Shaping a nanobody against a Streptomyces HPF/RaiA protein

An exposed leucine on a β-strand, with a valine nearby and charged residues around it, marks the binding site on our target, an HPF/RaiA family ribosome-associated protein from Streptomyces. Every structure and outcome here is computed rather than measured, reflecting a model's assessment of the interface.

Target sequence: MTSDKAQATPTVRLRSDGPVDKDTLDYARAKVDAVVSRPGLPAVTGEVRIVRAARHAEHPWLATADLRVGGHQVVVLAEEATGREVVDKLQDRLRRQTDKAAHAWDDGHRAAAPPWRGGRQSA

Starting nanobody: DVQLVESGGGLVQAGGSLRLSCAASGFTSSTIIMYWGRQAPGKGREWVSGIVVKNDDTAYASSVKGRFTISRDNAKNTLYLQMNNLKPEDTALYYCARSDSVFALFGPDDSSHWGQGTQVTVSS

Modelled complex:
Amino acid sequence: MTSDKAQATPTVRLRSDGPVDKDTLDYARAKVDAVVSRPGLPAVTGEVRIVRAARHAEHPWLATADLRVGGHQVVVLAEEATGREVVDKLQDRLRRQTDKAAHAWDDGHRAAAPPWRGGRQSA
Amino acid sequence: DVQLVESGGGLVQAGGSLRLSCAASGFTSSTIIMYWGRQAPGKGREWVSGIVVKNDDTAYASSVKGRFTISRDNAKNTLYLQMNNLKPEDTALYYCARSDSVFALFGPDDSSHWGQGTQVTVSS
């Protein structure tokens, strides 16, 4: 079969470390894809890693994302007691941060900030 | 080139509180995360809590979640760890660290830059 396309498809790699079951990895793949494939985002690339640490006193579930969204780096960190919870927290934080990155990318070249928005974005 | 200086440790009774500080100098814009670790006598290093510099996302080891709070003061380039309801098992040398990679959070990776630590001793 030679119908292969030369087009690059933006991708976010999913990796794991430690005893991470495949149900959790499948869940993570679906949840991450739901965020990064949303219409209106710039191209998103990078890596998500799901980790179940097996040494040094505690065995927490950790999730990290290190992504590029339209040239802006987005880093997300989450931890929870279970694999499902850490993936849910990762998705929630990732959605928020990719939205911020997309807005910053768009607003970088708009004519003016809206003057009616109360003050500056507050810290 | 990065220097990290921890302070705020000491002797405290169980149930007490301490606030640790980590003053960072030589900090570069490439730092992605800062975190606290600890090492109790006779044990390996344990990751305690981390924070993403750019957006203040946090994570905690399950042994400290709900009792410890990590935070930063960006203007002072300082990392904090508020430790409440301290227990004897929290006794350890506490150190802060910074990394250009989130992957330094995954265990005893020596690629992080960290300070010499500040001792916390919790008596029963």

Numbering runs sequentially along each chain and follows no antibody scheme. Every swap is in the binder, whose binding loops are CDR1, CDR2 and CDR3. Each candidate is built from and compared with the current lead, initially the starting nanobody.

1. Problem: Asn55 in CDR2 hydrogen-bonds to target Gln97 and the Val75 backbone, while Phe103 in CDR3 rests against target Glu47 and Arg49. What do Asn55→Gln and Phe103→Tyr do? Solution: The modelled interface deteriorates sharply, leaving no reliable binding position. The longer amide may misalign the hydrogen bonds, though the added hydroxyl could also matter.

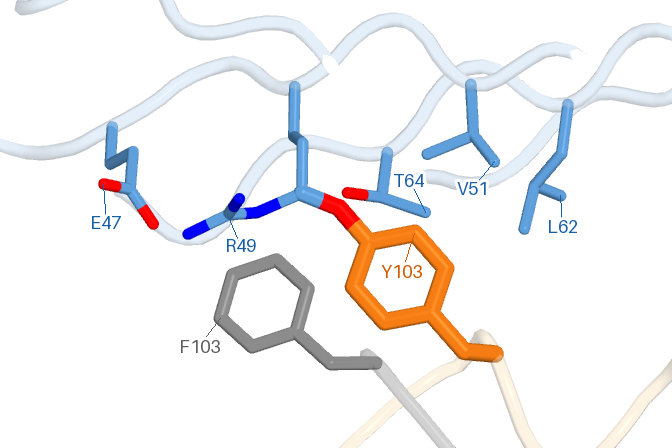
Phe103→Tyr is shown with the old side chain gray, the new one orange, and target Glu47, Arg49 and Thr64 among the residues in blue. Throughout, dashed lines are the polar contacts of just the one model drawn; the text follows the consensus of the predictions, so the two can differ.

2. Problem: Val52 in CDR2 touches target Val75 and Leu77, the central leucine; Phe106 in CDR3 meets target Arg49, Val51, Leu62 and Thr64. How do Val52→Trp and Phe106→Met fare? Solution: This candidate is predicted to bind far worse. Its contacts are uncertain, but tryptophan may be too bulky for the space valine fills.

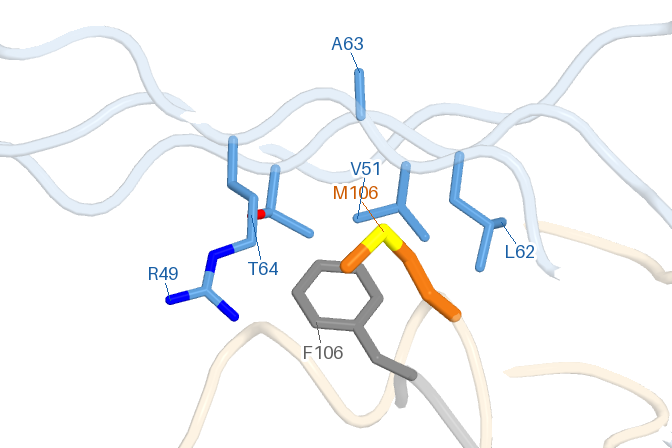
Phe106→Met is overlaid on the lead's pose beside target Arg49, Val51, Leu62 and Thr64.

3. Problem: In CDR2, the Thr58 backbone hydrogen-bonds to target Arg93, and Ala59 sits against target Leu77 and Glu79. What follows from Thr58→Phe and Ala59→Lys? Solution: The pair scores far below the current lead and cannot be placed reliably. Lysine could in principle pair with the glutamate, but either enlargement may crowd this close approach.

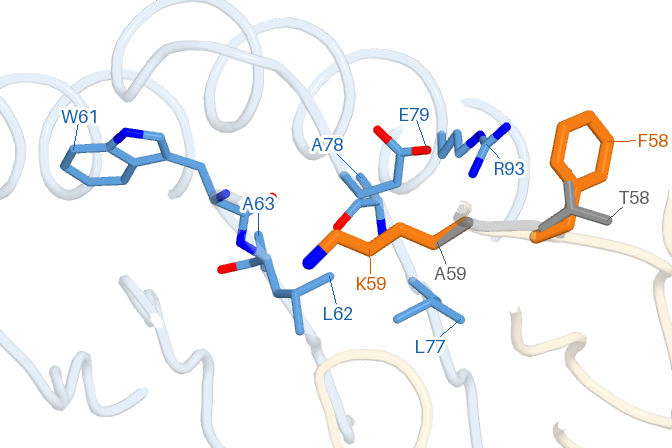
Thr58→Phe and Ala59→Lys are overlaid on the lead's pose near target Leu77, Glu79 and Arg93.

4. Problem: Val52 lies against target Val75 and Leu77, whereas Asp110 in CDR3 has no lasting target contact. What if Val52→Leu and Asp110→Glu lengthen both? Solution: The result is a much poorer predicted binder, with no dependable pose. Crowding at position 52 is plausible, although neither swap is tested alone.

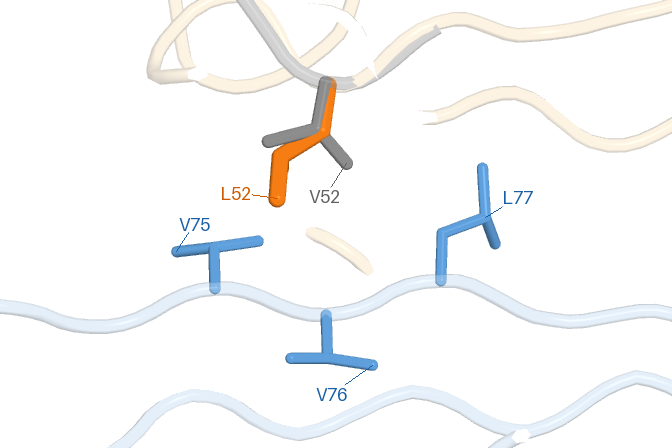
Val52→Leu is overlaid on the lead's pose beside target Val75, Val76 and Leu77.

5. Problem: Lys54 in CDR2 only grazes target Gln73. What happens when Lys54→Ser accompanies Val52→Leu? Solution: Predicted binding is again far weaker, and the placement is uncertain. Leu52 is common to this candidate and the previous one, suggesting that the target's Val75 and Leu77 prefer compact, β-branched valine.

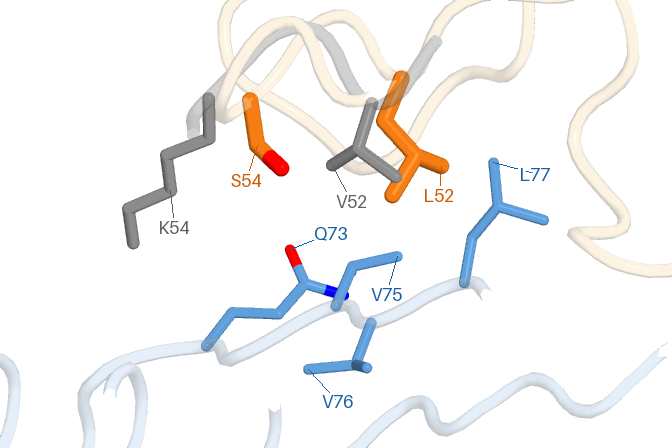
Val52→Leu and Lys54→Ser appear with target Gln73, Val75 and Leu77.

6. Problem: Thr58 bonds through its backbone to target Arg93, and Phe103 leans on target Glu47 and Arg49. How do Thr58→Tyr and Phe103→Ile compare? Solution: They score far below the current lead. No trustworthy pose is available to distinguish the cost of adding a ring in CDR2 from that of removing one in CDR3.

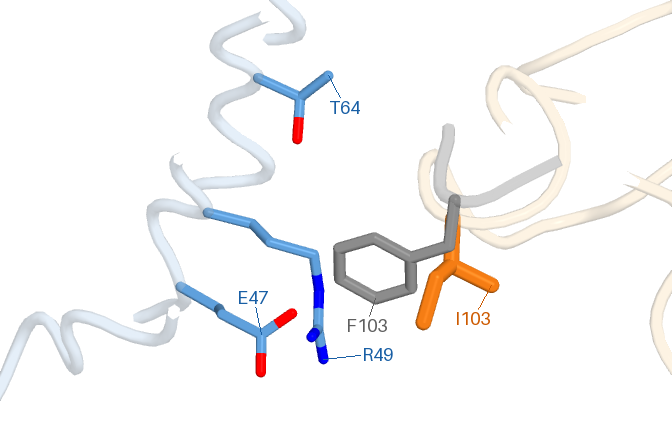
Phe103→Ile appears with target Glu47, Arg49 and Thr64.

7. Problem: Asn55 hydrogen-bonds to target Val75 and Gln97, and Thr58 to target Arg93. What comes of Asn55→Leu with Thr58→Ala? Solution: The candidate is predicted to bind much more weakly, and its contacts are unresolved. Leucine resembles asparagine in size but cannot make side-chain hydrogen bonds, which may explain part of the loss.

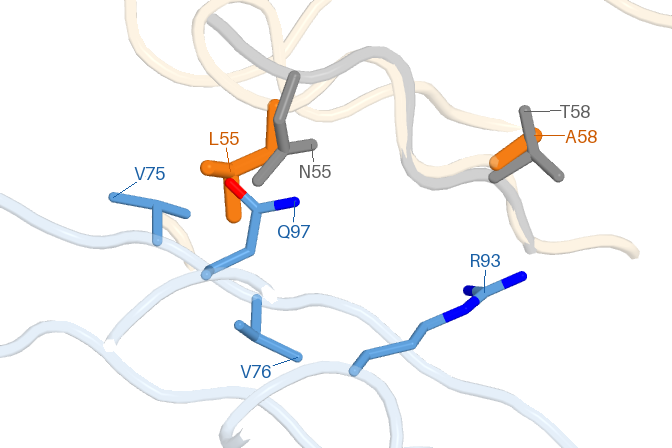
Asn55→Leu and Thr58→Ala are overlaid on the lead's pose near target Val75, Arg93 and Gln97.

8. Problem: Ile33 in CDR1 makes no consistent target contact, while Phe103 touches target Glu47 and Arg49. What do Ile33→Leu and Phe103→Arg bring? Solution: The modelled interface improves, and this becomes the current lead. Leu33 still lacks a steady partner, and Arg103 lies against target Arg49 despite their like charges. The binder shifts: its Asp57 gains a hydrogen bond to the target's Leu77 backbone, while its Lys65 loses a salt bridge to target Glu80. The repositioning may help, but the swapped residues' own contacts do not explain the gain.

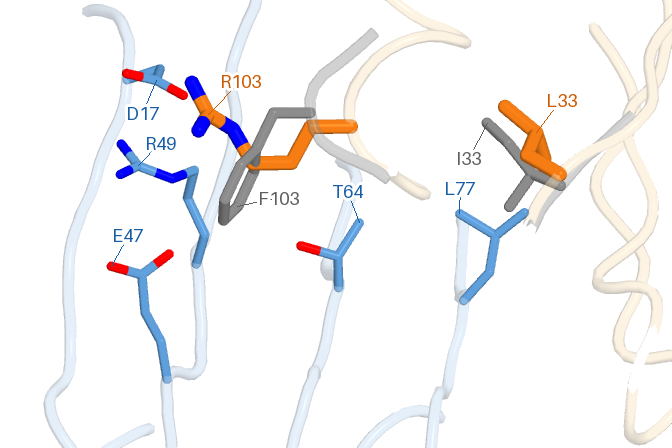
Phe103→Arg and Ile33→Leu appear with target Glu47, Arg49, Thr64 and Leu77.

9. Problem: In CDR3, Leu105 touches target Leu77, and Phe106 now rests on target Leu62 and Thr64. What is the effect of Leu105→Met and Phe106→Gly? Solution: This candidate is predicted to bind far more tightly, and both swaps carry forward. Met105 keeps the contact with target Leu77, while Gly106 merely brushes target Val51 and Leu62. Removing the ring may relieve crowding or free the loop, and flexible methionine may fit better; their contributions cannot be separated.

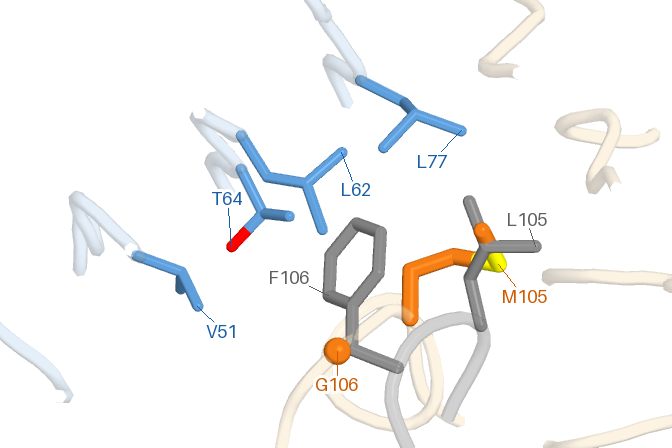
Phe106→Gly and Leu105→Met appear with target Val51, Leu62, Thr64 and Leu77.

10. Problem: Val102 in CDR3 nestles against target Thr64, Val75 and Leu77, and Met105 shares that leucine. How does the site respond to Val102→Tyr and Met105→Tyr? Solution: The modelled interface deteriorates greatly, and no convincing pose emerges. Large rings with polar tips probably fit poorly on a patch covered by aliphatic side chains.

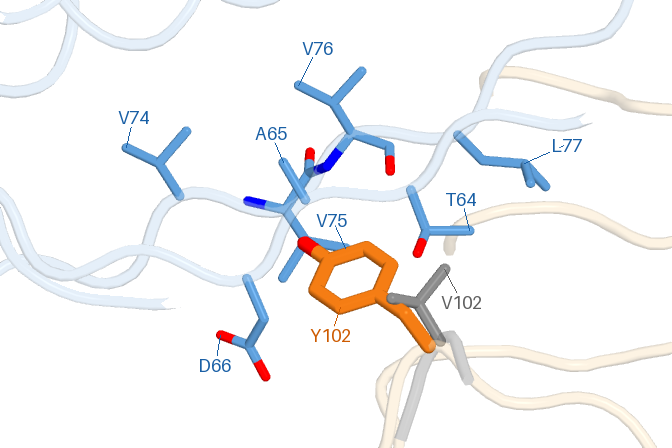
Val102→Tyr is overlaid on the lead's pose beside target Thr64, Val75 and Leu77.

11. Problem: Val102 covers that same patch, while Arg103 now forms a salt bridge with target Glu47 and touches target Arg49. What about Val102→Thr with Arg103→Phe? Solution: This is a far poorer predicted binder, of uncertain orientation. Threonine keeps valine's shape but may bury a hydroxyl unfavorably. The salt bridge is also removed, so this candidate alone cannot assign the cause.

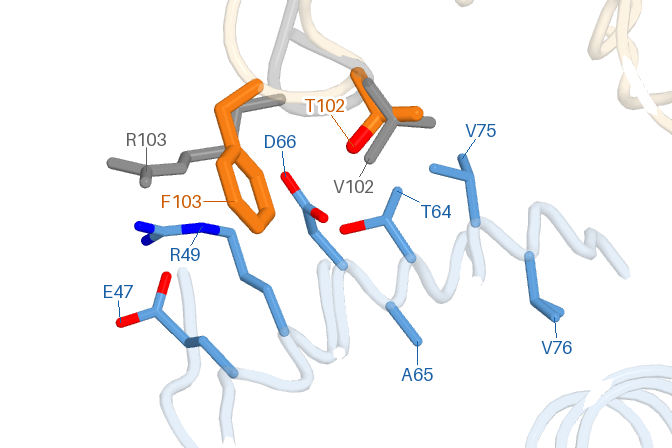
Val102→Thr and Arg103→Phe appear with target Glu47, Arg49, Thr64 and Val75.

12. Problem: Asp57 in CDR2 forms a salt bridge with target Arg93 and hydrogen-bonds to the backbone of target Leu77, which Met105 also touches. Where do Asp57→Phe and Met105→Leu rank? Solution: They score far below the current lead. The binder sits differently, with Phe57 against target Ala53, Pro60 and Leu62, and Leu105 against target Val75. Losing aspartate's polar interactions may release CDR2 from its earlier position.

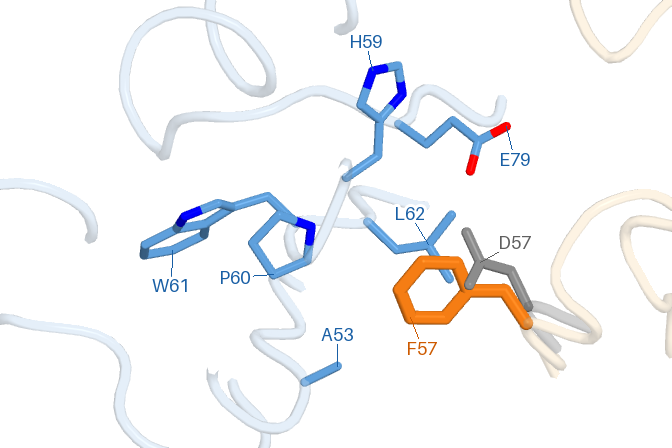
Asp57→Phe appears near target Ala53, Pro60 and Leu62, with the lead overlaid on the candidate's pose.

13. Problem: Thr58 now only skims target Leu77, Glu79 and Arg93, while Val102 contacts target Thr64, Val75 and Leu77. What do Thr58→Gln and Val102→Trp produce? Solution: The candidate is predicted to bind much worse. In an altered pose, Gln58 grazes target Leu62, and Trp102 meets target Leu77, Glu79 and Arg93, bonding backbone to backbone with the leucine. Tryptophan may be too large for valine's place, forcing a less favorable arrangement.

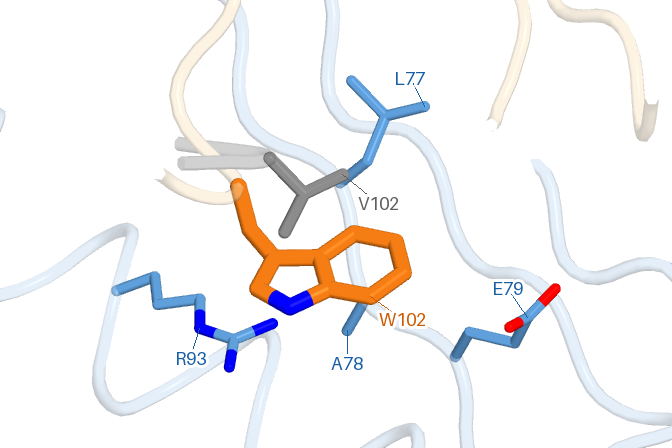
Val102→Trp appears near target Leu77, Glu79 and Arg93, with the lead overlaid on the candidate's pose.

14. Problem: In CDR1, Ile32 rests on target Val75, and Leu33 lightly touches target Leu77. How do Ile32→Phe and Leu33→Tyr perform? Solution: Predicted binding weakens greatly, with no reliable placement. Neighboring aromatic rings may need more room than the target's strand leaves.

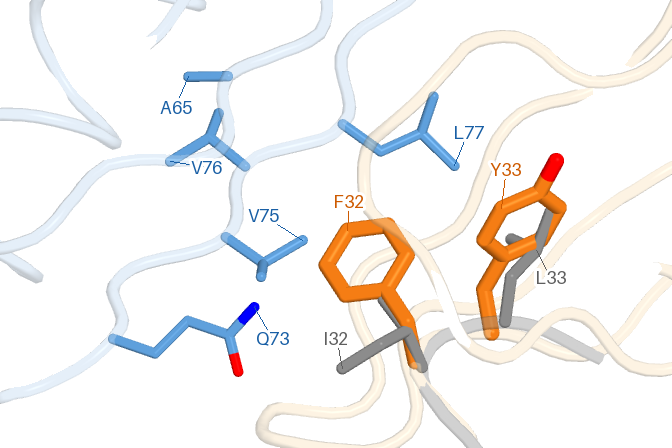
Ile32→Phe and Leu33→Tyr are overlaid on the lead's pose near target Gln73, Val75 and Leu77.

15. Problem: Asp57 links to target Arg93 and Leu77, and Met105 lies against that leucine. What happens with Asp57→Tyr and Met105→Val? Solution: The modelled interface deteriorates steeply. In a different pose, Tyr57 contacts target Ala53, Pro60 and Leu62 and hydrogen-bonds to the target backbone at His59 and Pro60; Val105 scarcely reaches target Val75. The resemblance to candidate 12 suggests that aspartate helps orient the binder, although both candidates also replace Met105.

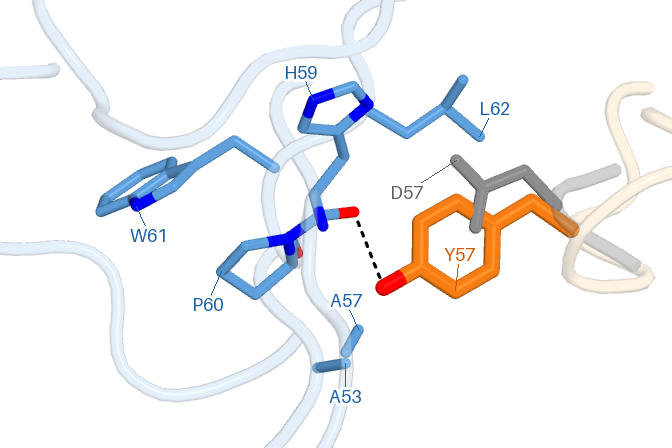
Asp57→Tyr appears near target Ala53, His59, Pro60 and Leu62, with the lead overlaid on the candidate's pose.

16. Problem: Ile32 contacts target Val75, and Leu33 grazes target Leu77. Does exchanging isomers, through Ile32→Leu and Leu33→Ile, matter? Solution: The candidate scores far below the current lead. Leu32 still meets target Val75, but Ile33 has no stable contact. Binder Asp57 gains a salt bridge to target Arg96 while losing its hydrogen bond and packing with target Leu77, and binder Trp47 leaves target Pro60. The same hydrogen bond appears alongside Leu33 in candidate 8, so branching in CDR1 may influence how CDR2 sits.

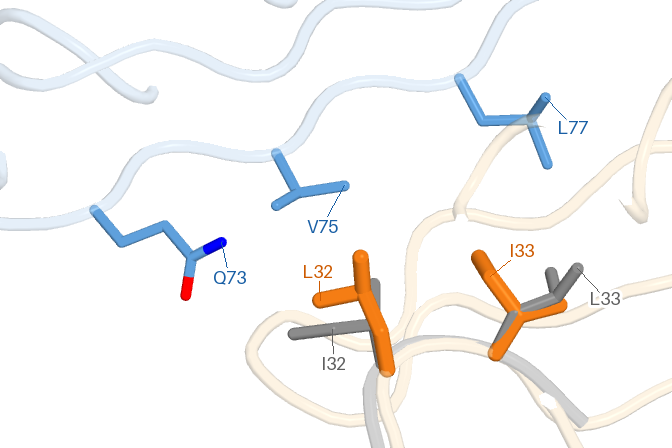
Ile32→Leu and Leu33→Ile appear with target Gln73, Val75 and Leu77.

17. Problem: Arg103 pairs with target Glu47 but lies near positively charged target Arg49, and Gly107 in CDR3 has no regular partner. What results from Arg103→Phe and Gly107→His? Solution: This is a better predicted binder and becomes the current lead. Phe103 spreads across target Glu47, Arg49, Thr64, Ala65 and Asp66, and His107 touches and hydrogen-bonds to target Asp17, although Val102 loses contact with target Leu77. Broader packing, less charge repulsion and the new bond could all contribute. With Phe103 accepted here, Val102→Thr looks the likelier liability in candidate 11.

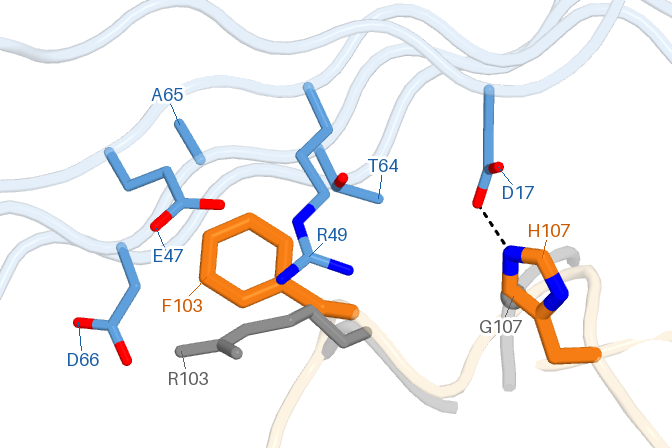
Arg103→Phe and Gly107→His appear with target Asp17, Glu47, Arg49, Thr64 and Asp66.

Candidate 17 is the best of the series, scoring far above the start with a confidently predicted interface. It carries Ile33→Leu, Leu105→Met, Phe106→Gly and Gly107→His, with position 103 back at phenylalanine.

Final nanobody: DVQLVESGGGLVQAGGSLRLSCAASGFTSSTILMYWGRQAPGKGREWVSGIVVKNDDTAYASSVKGRFTISRDNAKNTLYLQMNNLKPEDTALYYCARSDSVFAMGHPDDSSHWGQGTQVTVSS

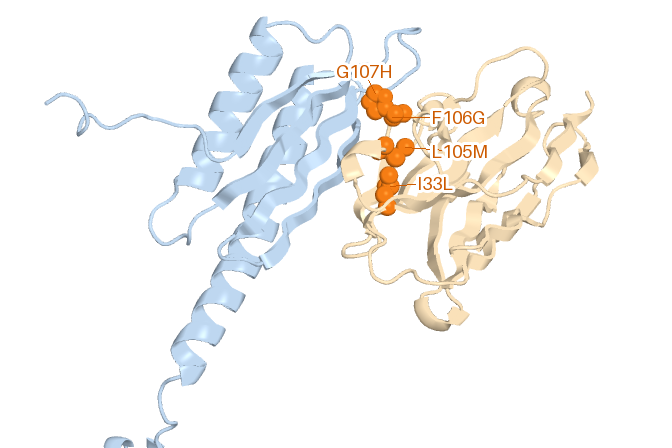
The whole final complex shows the target in pale blue and the binder in pale orange, with side chains that differ from the start as orange spheres.

What does this target want from a binder? The predictions favor modestly sized nonpolar side chains over target Val75 and Leu77, supplied by binder Ile32, Val52, Ala59, Val102 and Met105. Around that center they favor matched polar partners: Asn55 for the target's Val75 backbone, Asp57 for target Arg93 and the Leu77 backbone, and framework Lys65 and the Tyr60 backbone for target Glu79. Elsewhere in the framework, Trp47 covers target Pro60 and Leu62, and Ser62 bonds to target Glu58.

In CDR3, the favored combination has an aromatic ring at 103, glycine at 106 and a histidine at 107 that reaches target Asp17. The predictions argue against extra bulk at binder positions 52 and 102, a polar residue at 102, aromatic rings at 32, 33 and 57, and exchanging the isomers at 32 and 33. Because the swaps come in pairs, these preferences are firmer for the combinations than for any single residue.